Scientist: How does a nanobody grip a surface where greasy side chains and exposed backbone lie among charges? The target is a bacterial BrnT family toxin.

Target sequence: MLLFEWDPNKAKENLEIHGVSFDEASSAFRDTLSLAIYDPLHSEEEDRFVLIGNSHKDRLLVVVHTERGDNVRLISARKASKKERKQYEENAKRSGHA

Starting nanobody: QLQLVESGGGLVQAGGSLRLSCTASGRWDKMGWFRQGPGKEREFVALIKRILGITYYADSVKGRFTISRDNAKNTLYLQMNSLKSEDTAVYYCAAIPIGPDFALAEYYWGKGTRVTVSS

A model of the two together, with the target as the first chain:
């Protein structure tokens, strides 16, 4: 499952508003220390997930996505807040494999 | 909450092979194996991320161990080939569940399965 998809108009809007391309956002999924949660408040028709992970440009991103079969559909992406970075770093210390 | 049941441990000769299995009761973000040898700290062995199926291995097992999964059975496998005496350890299945809050993203552990490699 290596297929990412997205609405091209949402991707353009996301880049303009947040400075994050969806190509960069997809790279955050390869971060071994990334974390994911589900969002029950936004999962009425399909499960919605939030991933926090480092991109290939060494930026910590928060990526909202859904999953459709073997595909990952990107919805939005932004840089992590200070609080989110702290949680990511704390988790890496507790659950890191080195 | 998340339950992990390992199997497949046992006694094996050096150079032999063994396959461990771990079945999870729920959805997970990351899942893998750690091991604890006699008188040693628990150490990382192998990990797979649910999304994209990306795998990671400790240097000491690269090329000998292979992690894989069966999503239909919610089961993770560790194929251990070319076993050495230093692979003797209790092997623990570990998983981080997918939940509603990043603060709760932590490893849950199985009871462990013993692997003994004799020379």
């Amino acid at each position: 499952m290596l297929l990412f998809e997205w609405d091209p108009n949402k991707a353009k809007e996301n880049l303009e508003i947040h400075g994050v391309s969806f190509d960069e956002a997809s790279s955050a999924f390869r971060d071994t220390l990334s974390l994911a949660i589900y969002d029950p408040l936004h999962s009425e028709e399909e499960d919605r997930f939030v991933l926090i992970g480092n991109s290939h440009k060494d930026r910590l991103l928060v990526v909202v996505h859904t999953e459709r079969g073997d595909n990952v559909r990107l919805i939005s992406a932004r840089k992590a807040s200070k609080k989110e970075r702290k949680q990511y770093e704390e988790n890496a210390k507790r659950s890191g494999h080195a | 909450q998340l339950q992990l049941v390992e199997s497949g441990g046992g006694l094996v000769q050096a150079g032999g092979s063994l396959r461990l299995s771990c079945t999870a009761s729920g959805r997970w973000d990351k899942m893998g194996w750690f091991r604890q040898g006699p008188g040693k700290e628990r150490e990382f062995v192998a990990l797979i991320k649910r999304i994209l199926g990306i795998t990671y291995y400790a240097d000491s097992v690269k090329g000998r161990f292979t992690i894989s999964r069966d999503n239909a059975k919610n089961t993770l496998y560790l194929q251990m080939n070319s076993l050495k005496s230093e692979d003797t350890a209790v092997y623990y299945c570990a998983a981080i569940p997918i939940g509603p809050d990043f603060a709760l993203a932590e490893y849950y552990w199985g009871k462990g399965t013993r692997v003994t490699v004799s020379s």

Colleague: It has to cover nonpolar patches while satisfying the polar groups it buries. All structures and binding changes here are computed, not measured. Numbering is sequential along each chain, without an antibody scheme. Mutations are in the binder, and each variant is compared with the baseline, the best design so far.

Scientist: What does Lys30→Tyr do?

Colleague: Lys30 hydrogen-bonds to the backbone of target Thr32 and Ser34. The predicted effect is strongly negative. No reliable pose emerges; perhaps the rigid ring cannot replace the flexible amine.

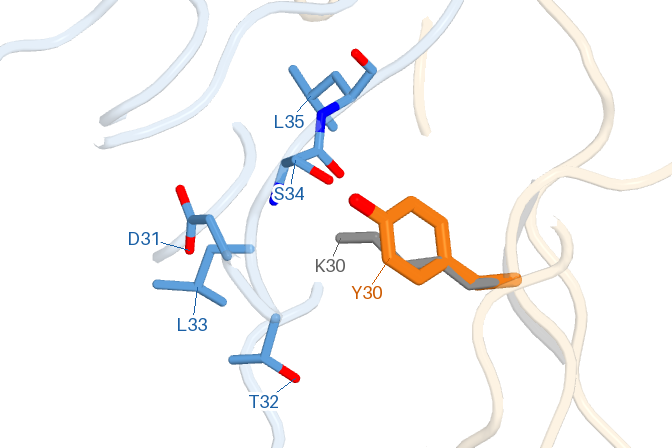
Lys30→Tyr on the earlier pose near target Thr32 and Ser34, with the old side chain gray, the new orange and target residues blue. Dashes in these pictures mark polar contacts in a single prediction; the text counts only contacts that most of the models share.

Scientist: And Arg27→Phe, Ile96→Leu, Phe102→Arg and Glu106→Asp?

Colleague: Arg27 contacts target Asp47 and Phe49, while Phe102 covers target Leu35, Ala36, Ile37, Val50 and Ile52. The others touch little. The set is expected to reduce affinity. The pose shifts, Phe27 lacks steady contacts, and Arg102 pairs with target Asp39 but nears Arg78. Lost packing and repulsion may contribute.

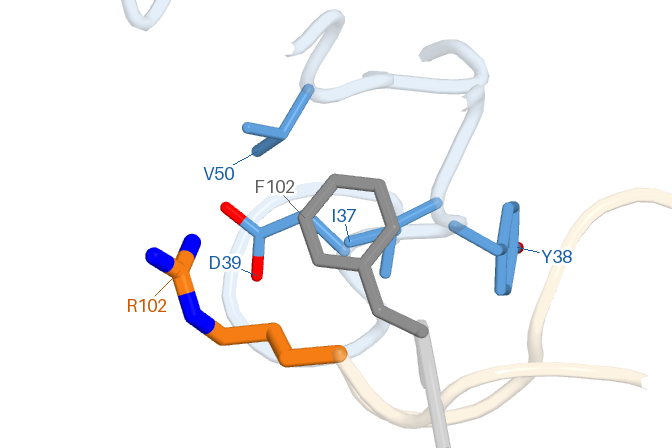
Phe102→Arg near target Ile37 and Asp39, with the old binder laid onto the new pose.

Scientist: Lys49→Tyr with Gly99→Phe?

Colleague: Lys49 touches target Thr32 and hydrogen-bonds to Ser34; Gly99 pairs backbones with target Tyr38. Predicted affinity is sharply reduced. Without a dependable pose, the cause is unclear.

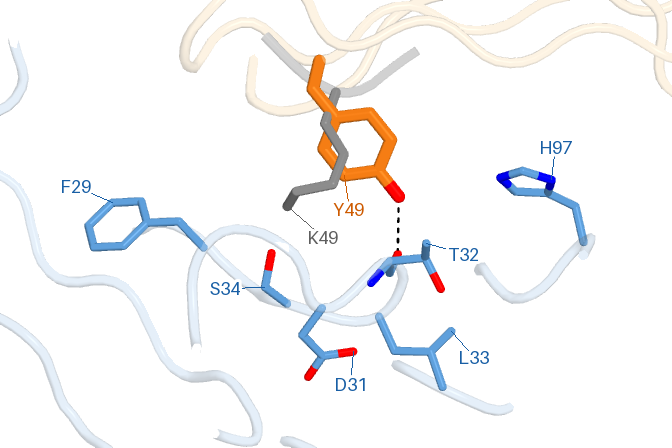
Lys49→Tyr beside target Thr32 and Ser34.

Scientist: What about Ile51→Asn and Pro100→Tyr?

Colleague: Ile51 meets target Phe29, Glu67 and Val72, and Pro100 rests on target Tyr38. The predicted effect is neutral, so the baseline stays. Asn51 keeps only Phe29, and Tyr100 keeps Tyr38. Contacts gained elsewhere may compensate.

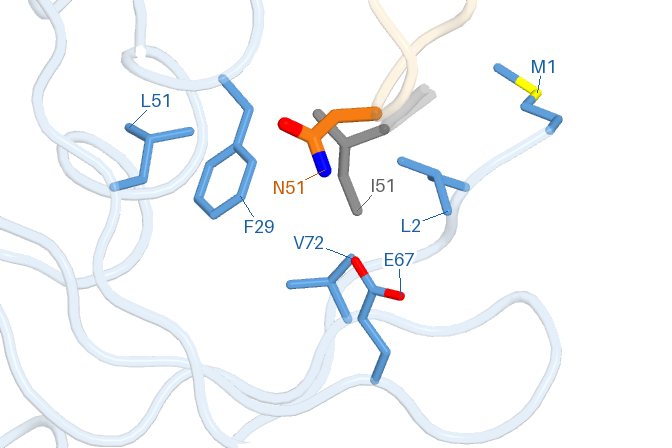
Ile51→Asn among target Phe29, Glu67 and Val72.

Scientist: Leu52→Gly with Ile98→Leu?

Colleague: Leu52 touches target Leu2, Phe4 and Arg30; Ile98 touches target Ile37, Tyr38 and Phe49. The pair is expected to enhance affinity and enters the baseline. Gly52 makes little contact, Leu98 trades Tyr38 for target Ala36, and binder Lys49 reaches the backbone of target Phe29. The loops may settle better, though neither mutation is isolated.

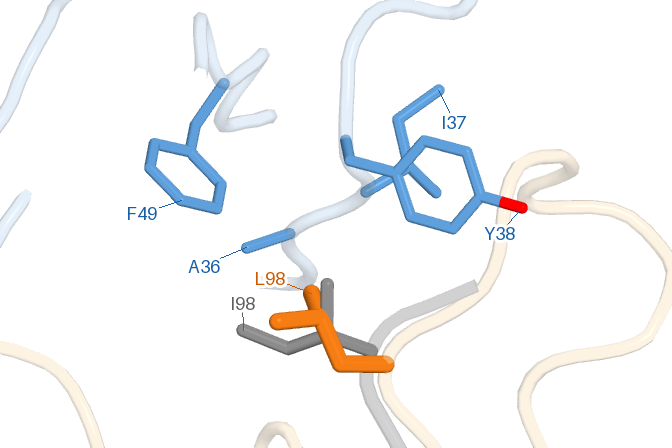
Ile98→Leu against target Ala36, Ile37, Tyr38 and Phe49.

Scientist: How do Leu47→Met, Ile51→Leu, Leu98→Ala and Tyr107→Gln fare?

Colleague: Leu47 has no steady partner. On the target, Ile51 now touches Leu2 and Phe29, Leu98 covers Ala36, Ile37 and Phe49, and Tyr107 meets Ser95. The predicted effect is strongly negative, with no trustworthy pose. Trimming Leu98 is one possible cause.

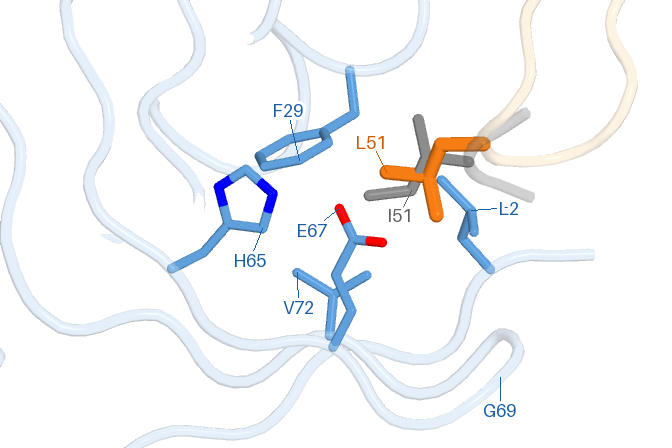
Ile51→Leu near target Leu2 and Phe29.

Scientist: And Ile51→Lys alone?

Colleague: Replacing that contact with target Leu2 and Phe29 is expected to reduce affinity greatly. The pose is uncertain. Since asparagine is tolerated in an earlier pair, lysine's charge or length seems a likelier problem than polarity itself.

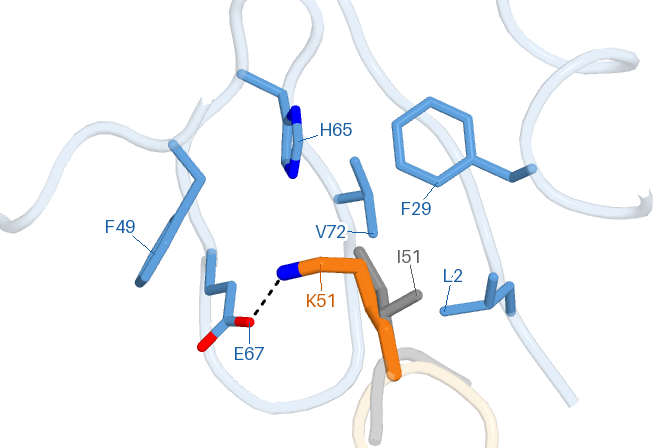
Ile51→Lys near target Leu2, Phe29 and Glu67.

Scientist: Ile96→His with Pro100→Ile?

Colleague: Ile96 grazes target Leu35 and Ser95, and Pro100 lies on target Tyr38. The predicted effect is negative. His96 adds nothing, while Ile100 moves to target Pro40, possibly a poorer resting place.

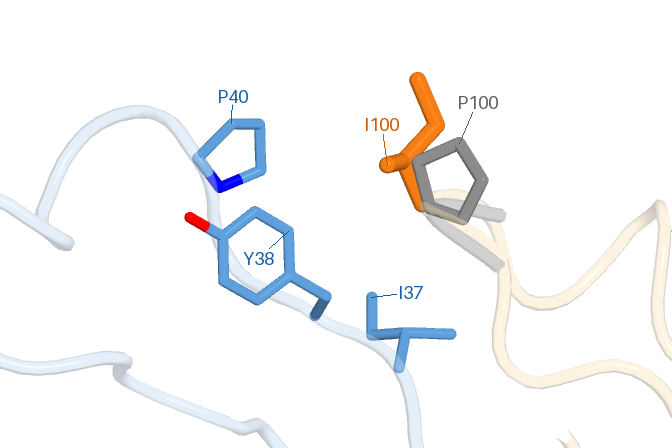
Pro100→Ile beside target Tyr38 and Pro40.

Scientist: What about Ile96→Arg?

Colleague: From the same glancing contacts, the predicted effect is positive, and Arg96 joins the baseline. It lies against target Leu35 and hydrogen-bonds to the Ala36 backbone. Its length probably brings a donor within reach of that strand.

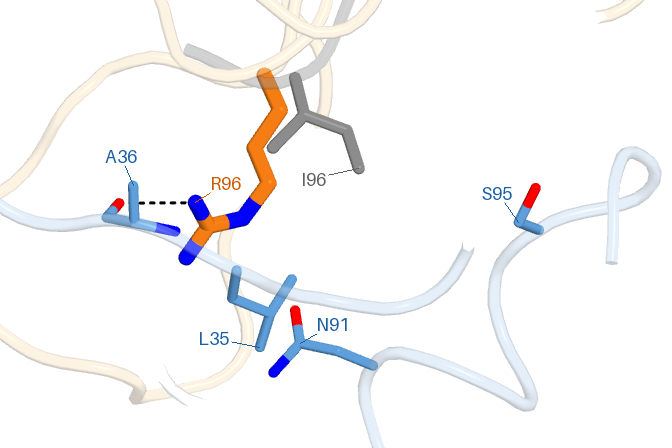
Ile96→Arg near target Leu35 and Ala36.

Scientist: Lys49→Arg, Leu98→Val, Leu104→Pro and Ala105→Phe?

Colleague: Lys49 engages target Asp31, Thr32 and Ser34, and Leu98 holds its strand patch. Leu104 touches target Asn91 and Arg94, and the Ala105 backbone bonds to that arginine. A large reduction in affinity is predicted. No convincing pose remains to explain it.

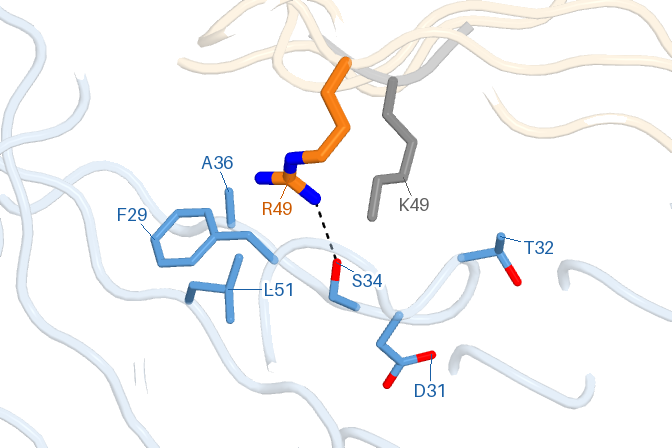
Lys49→Arg among target Asp31, Thr32 and Ser34.

Scientist: Suppose we take Lys30→Arg, Leu98→Ile, Pro100→Val and Ala105→Pro.

Colleague: Their target partners include Ser34, Ile37, Tyr38 and Arg94, respectively. The predicted effect is strongly negative. Arg30 and Ile98 retain their partners, but Val100 loosens, Pro105 loses the hydrogen bond, and binder Arg96 releases the target strand. Proline's missing backbone NH may contribute.

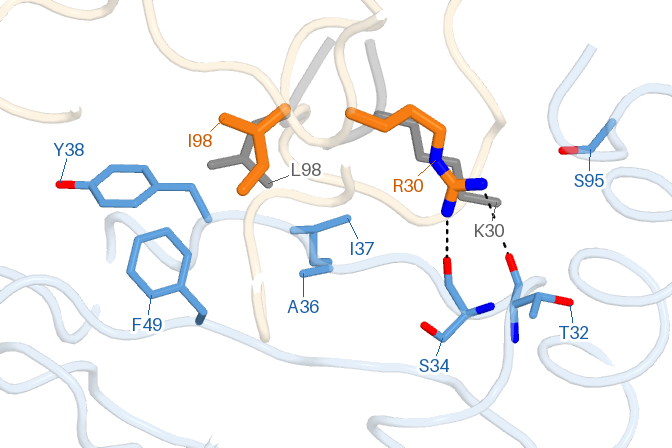
Leu98→Ile and Lys30→Arg with target Thr32, Ser34, Ile37 and Phe49.

Scientist: Leu47→Thr, Gly52→Ser, Phe102→Leu and Leu104→His?

Colleague: The first two touch little, Phe102 covers its hydrophobic patch, and Leu104 meets target Asn91 and Arg94. Predicted affinity is about unchanged, and the baseline stands. His104 loses contact, but Leu102 keeps target Leu35, Ile37 and Ile52, suggesting that an aliphatic group can serve there.

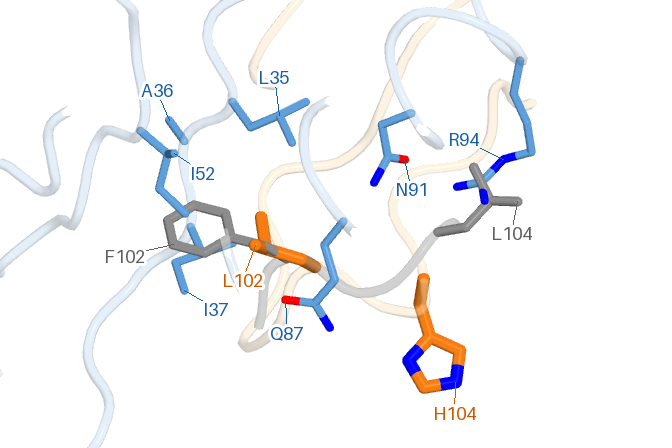
Phe102→Leu and Leu104→His with target Leu35, Ile37, Ile52 and Arg94.

Scientist: What happens with Ile54→Phe, Gly99→Tyr, Pro100→Tyr and Asp101→Ser?

Colleague: Ile54 touches target Arg30, Gly99 and Pro100 engage target Tyr38, and Asp101 brushes target Ile37. These mutations are expected to enhance affinity, and all are kept. The old contacts at these positions persist, while Phe54 adds target Leu2 and Tyr100 adds target Ser43. Binder Arg96 also bonds to target Asn91. Broader coverage may explain the joint gain.

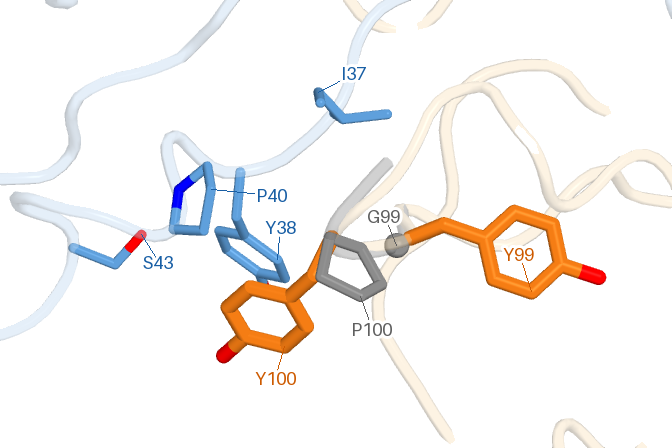
Pro100→Tyr and Gly99→Tyr near target Tyr38 and Ser43.

Scientist: Ile51→Val, Ser101→Asp, Phe102→Gly and Ala105→Phe?

Colleague: Ile51 touches target Leu2, Phe29 and His65, Ser101 grazes target Ile37, Phe102 fills its patch, and Ala105 meets target Asn91 and Arg94. The predicted effect is strongly negative. Val51 keeps only Phe29, Gly102 has no steady contact, and binder Tyr99 and Tyr100 lose their hold on target Tyr38. Emptying the hydrophobic patch is a plausible cause.

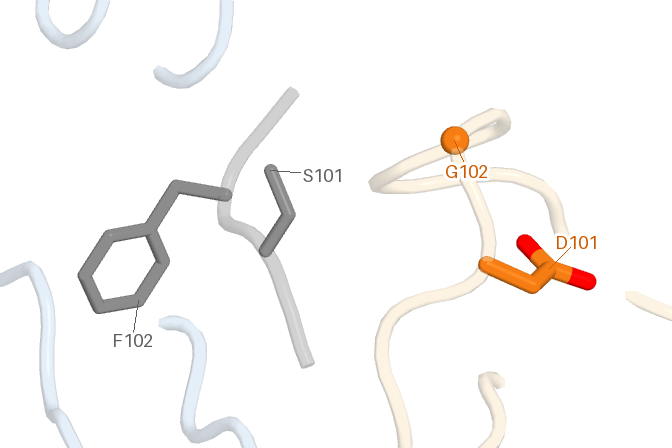
Phe102→Gly and Ser101→Asp, with the old binder laid onto the new pose.

Scientist: And Arg50→Trp, Leu98→Val, Tyr99→Gly and Ala105→Phe?

Colleague: Arg50 forms a salt bridge with target Glu67, Leu98 and Tyr99 line the target strand, and Ala105 meets the helix. Affinity is expected to be much reduced. Trp50 offers Glu67 only a hydrogen bond and Val98 loses target Ala36, while Gly99 and Phe105 keep their partners. Either loss could matter.

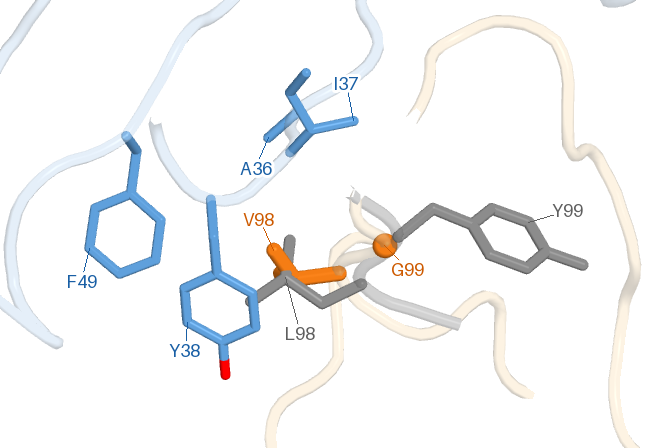
Leu98→Val and Tyr99→Gly along target Ala36, Ile37 and Tyr38.

Scientist: Arg96→Tyr by itself?

Colleague: Arg96 touches target Leu35 and hydrogen-bonds to Asn91 and the Ala36 backbone. The predicted effect is strongly negative. Tyr96 contacts Leu35 and Asn91 but makes neither bond, suggesting that bulk alone is insufficient.

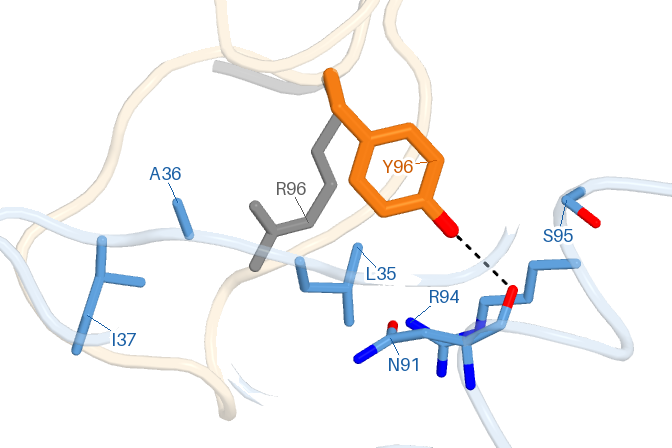
Arg96→Tyr near target Leu35, Ala36 and Asn91.

Scientist: Arg50→Lys with Tyr56→His?

Colleague: Arg50 pairs with target Glu67, and Tyr56 rests on target Thr32. Together the mutations are expected to reduce affinity. His56 keeps Thr32 and adds target His97, but Lys50 loses the salt bridge, so arginine's reach and shape may matter beyond its charge.

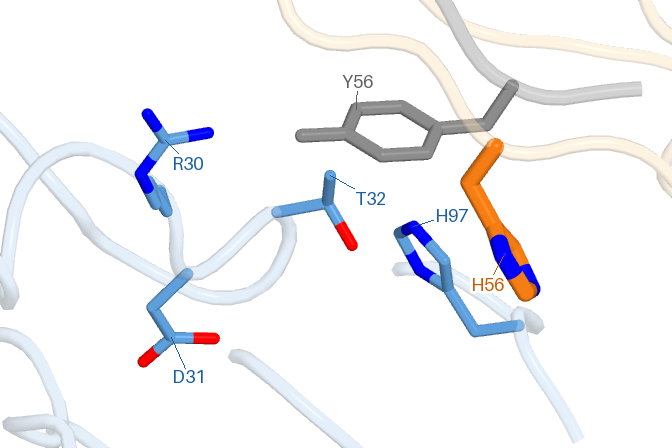
Tyr56→His near target Thr32 and His97.

Scientist: Which design comes out best overall?

Colleague: The one carrying Leu52→Gly, Ile54→Phe, Ile96→Arg, Ile98→Leu, Gly99→Tyr, Pro100→Tyr and Asp101→Ser. Its interface is confidently modelled, and the predicted effect relative to the start is strongly positive.

Its sequence: QLQLVESGGGLVQAGGSLRLSCTASGRWDKMGWFRQGPGKEREFVALIKRIGGFTYYADSVKGRFTISRDNAKNTLYLQMNSLKSEDTAVYYCAARPLYYSFALAEYYWGKGTRVTVSS

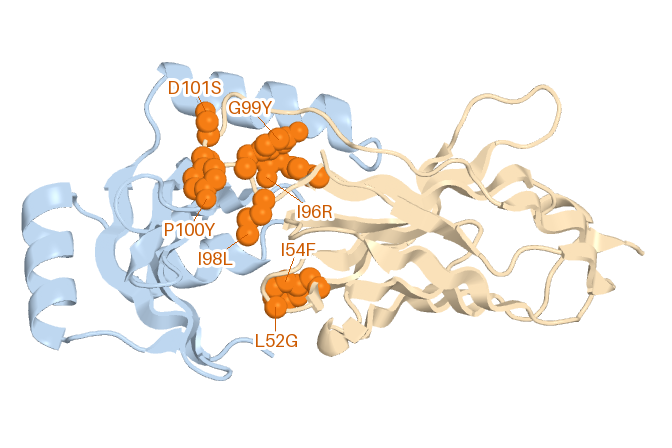
The whole complex, with the target pale blue, the binder pale orange and side chains that differ from the start as orange spheres.

Scientist: So what does this target want from a binder?

Colleague: The predictions favor gripping the target strand from Leu35 to Tyr38 with both packing and hydrogen bonds. On the binder, that means arginine at 96, leucine at 98, backbone pairing at 99, a ring at 100 and a sizeable hydrophobe, phenylalanine or leucine, at 102. Around these, they favor Lys30 and Lys49 bonding to the target backbone, Arg50 pairing with target Glu67, and Ile51 and Phe54 covering target Leu2.

Single mutations argue against tyrosine at binder position 30 or 96 and lysine at 51. With less certainty, combined mutations argue against charging or removing the side chain at 102, shortening Leu98, replacing Arg50, or putting phenylalanine or proline at 105.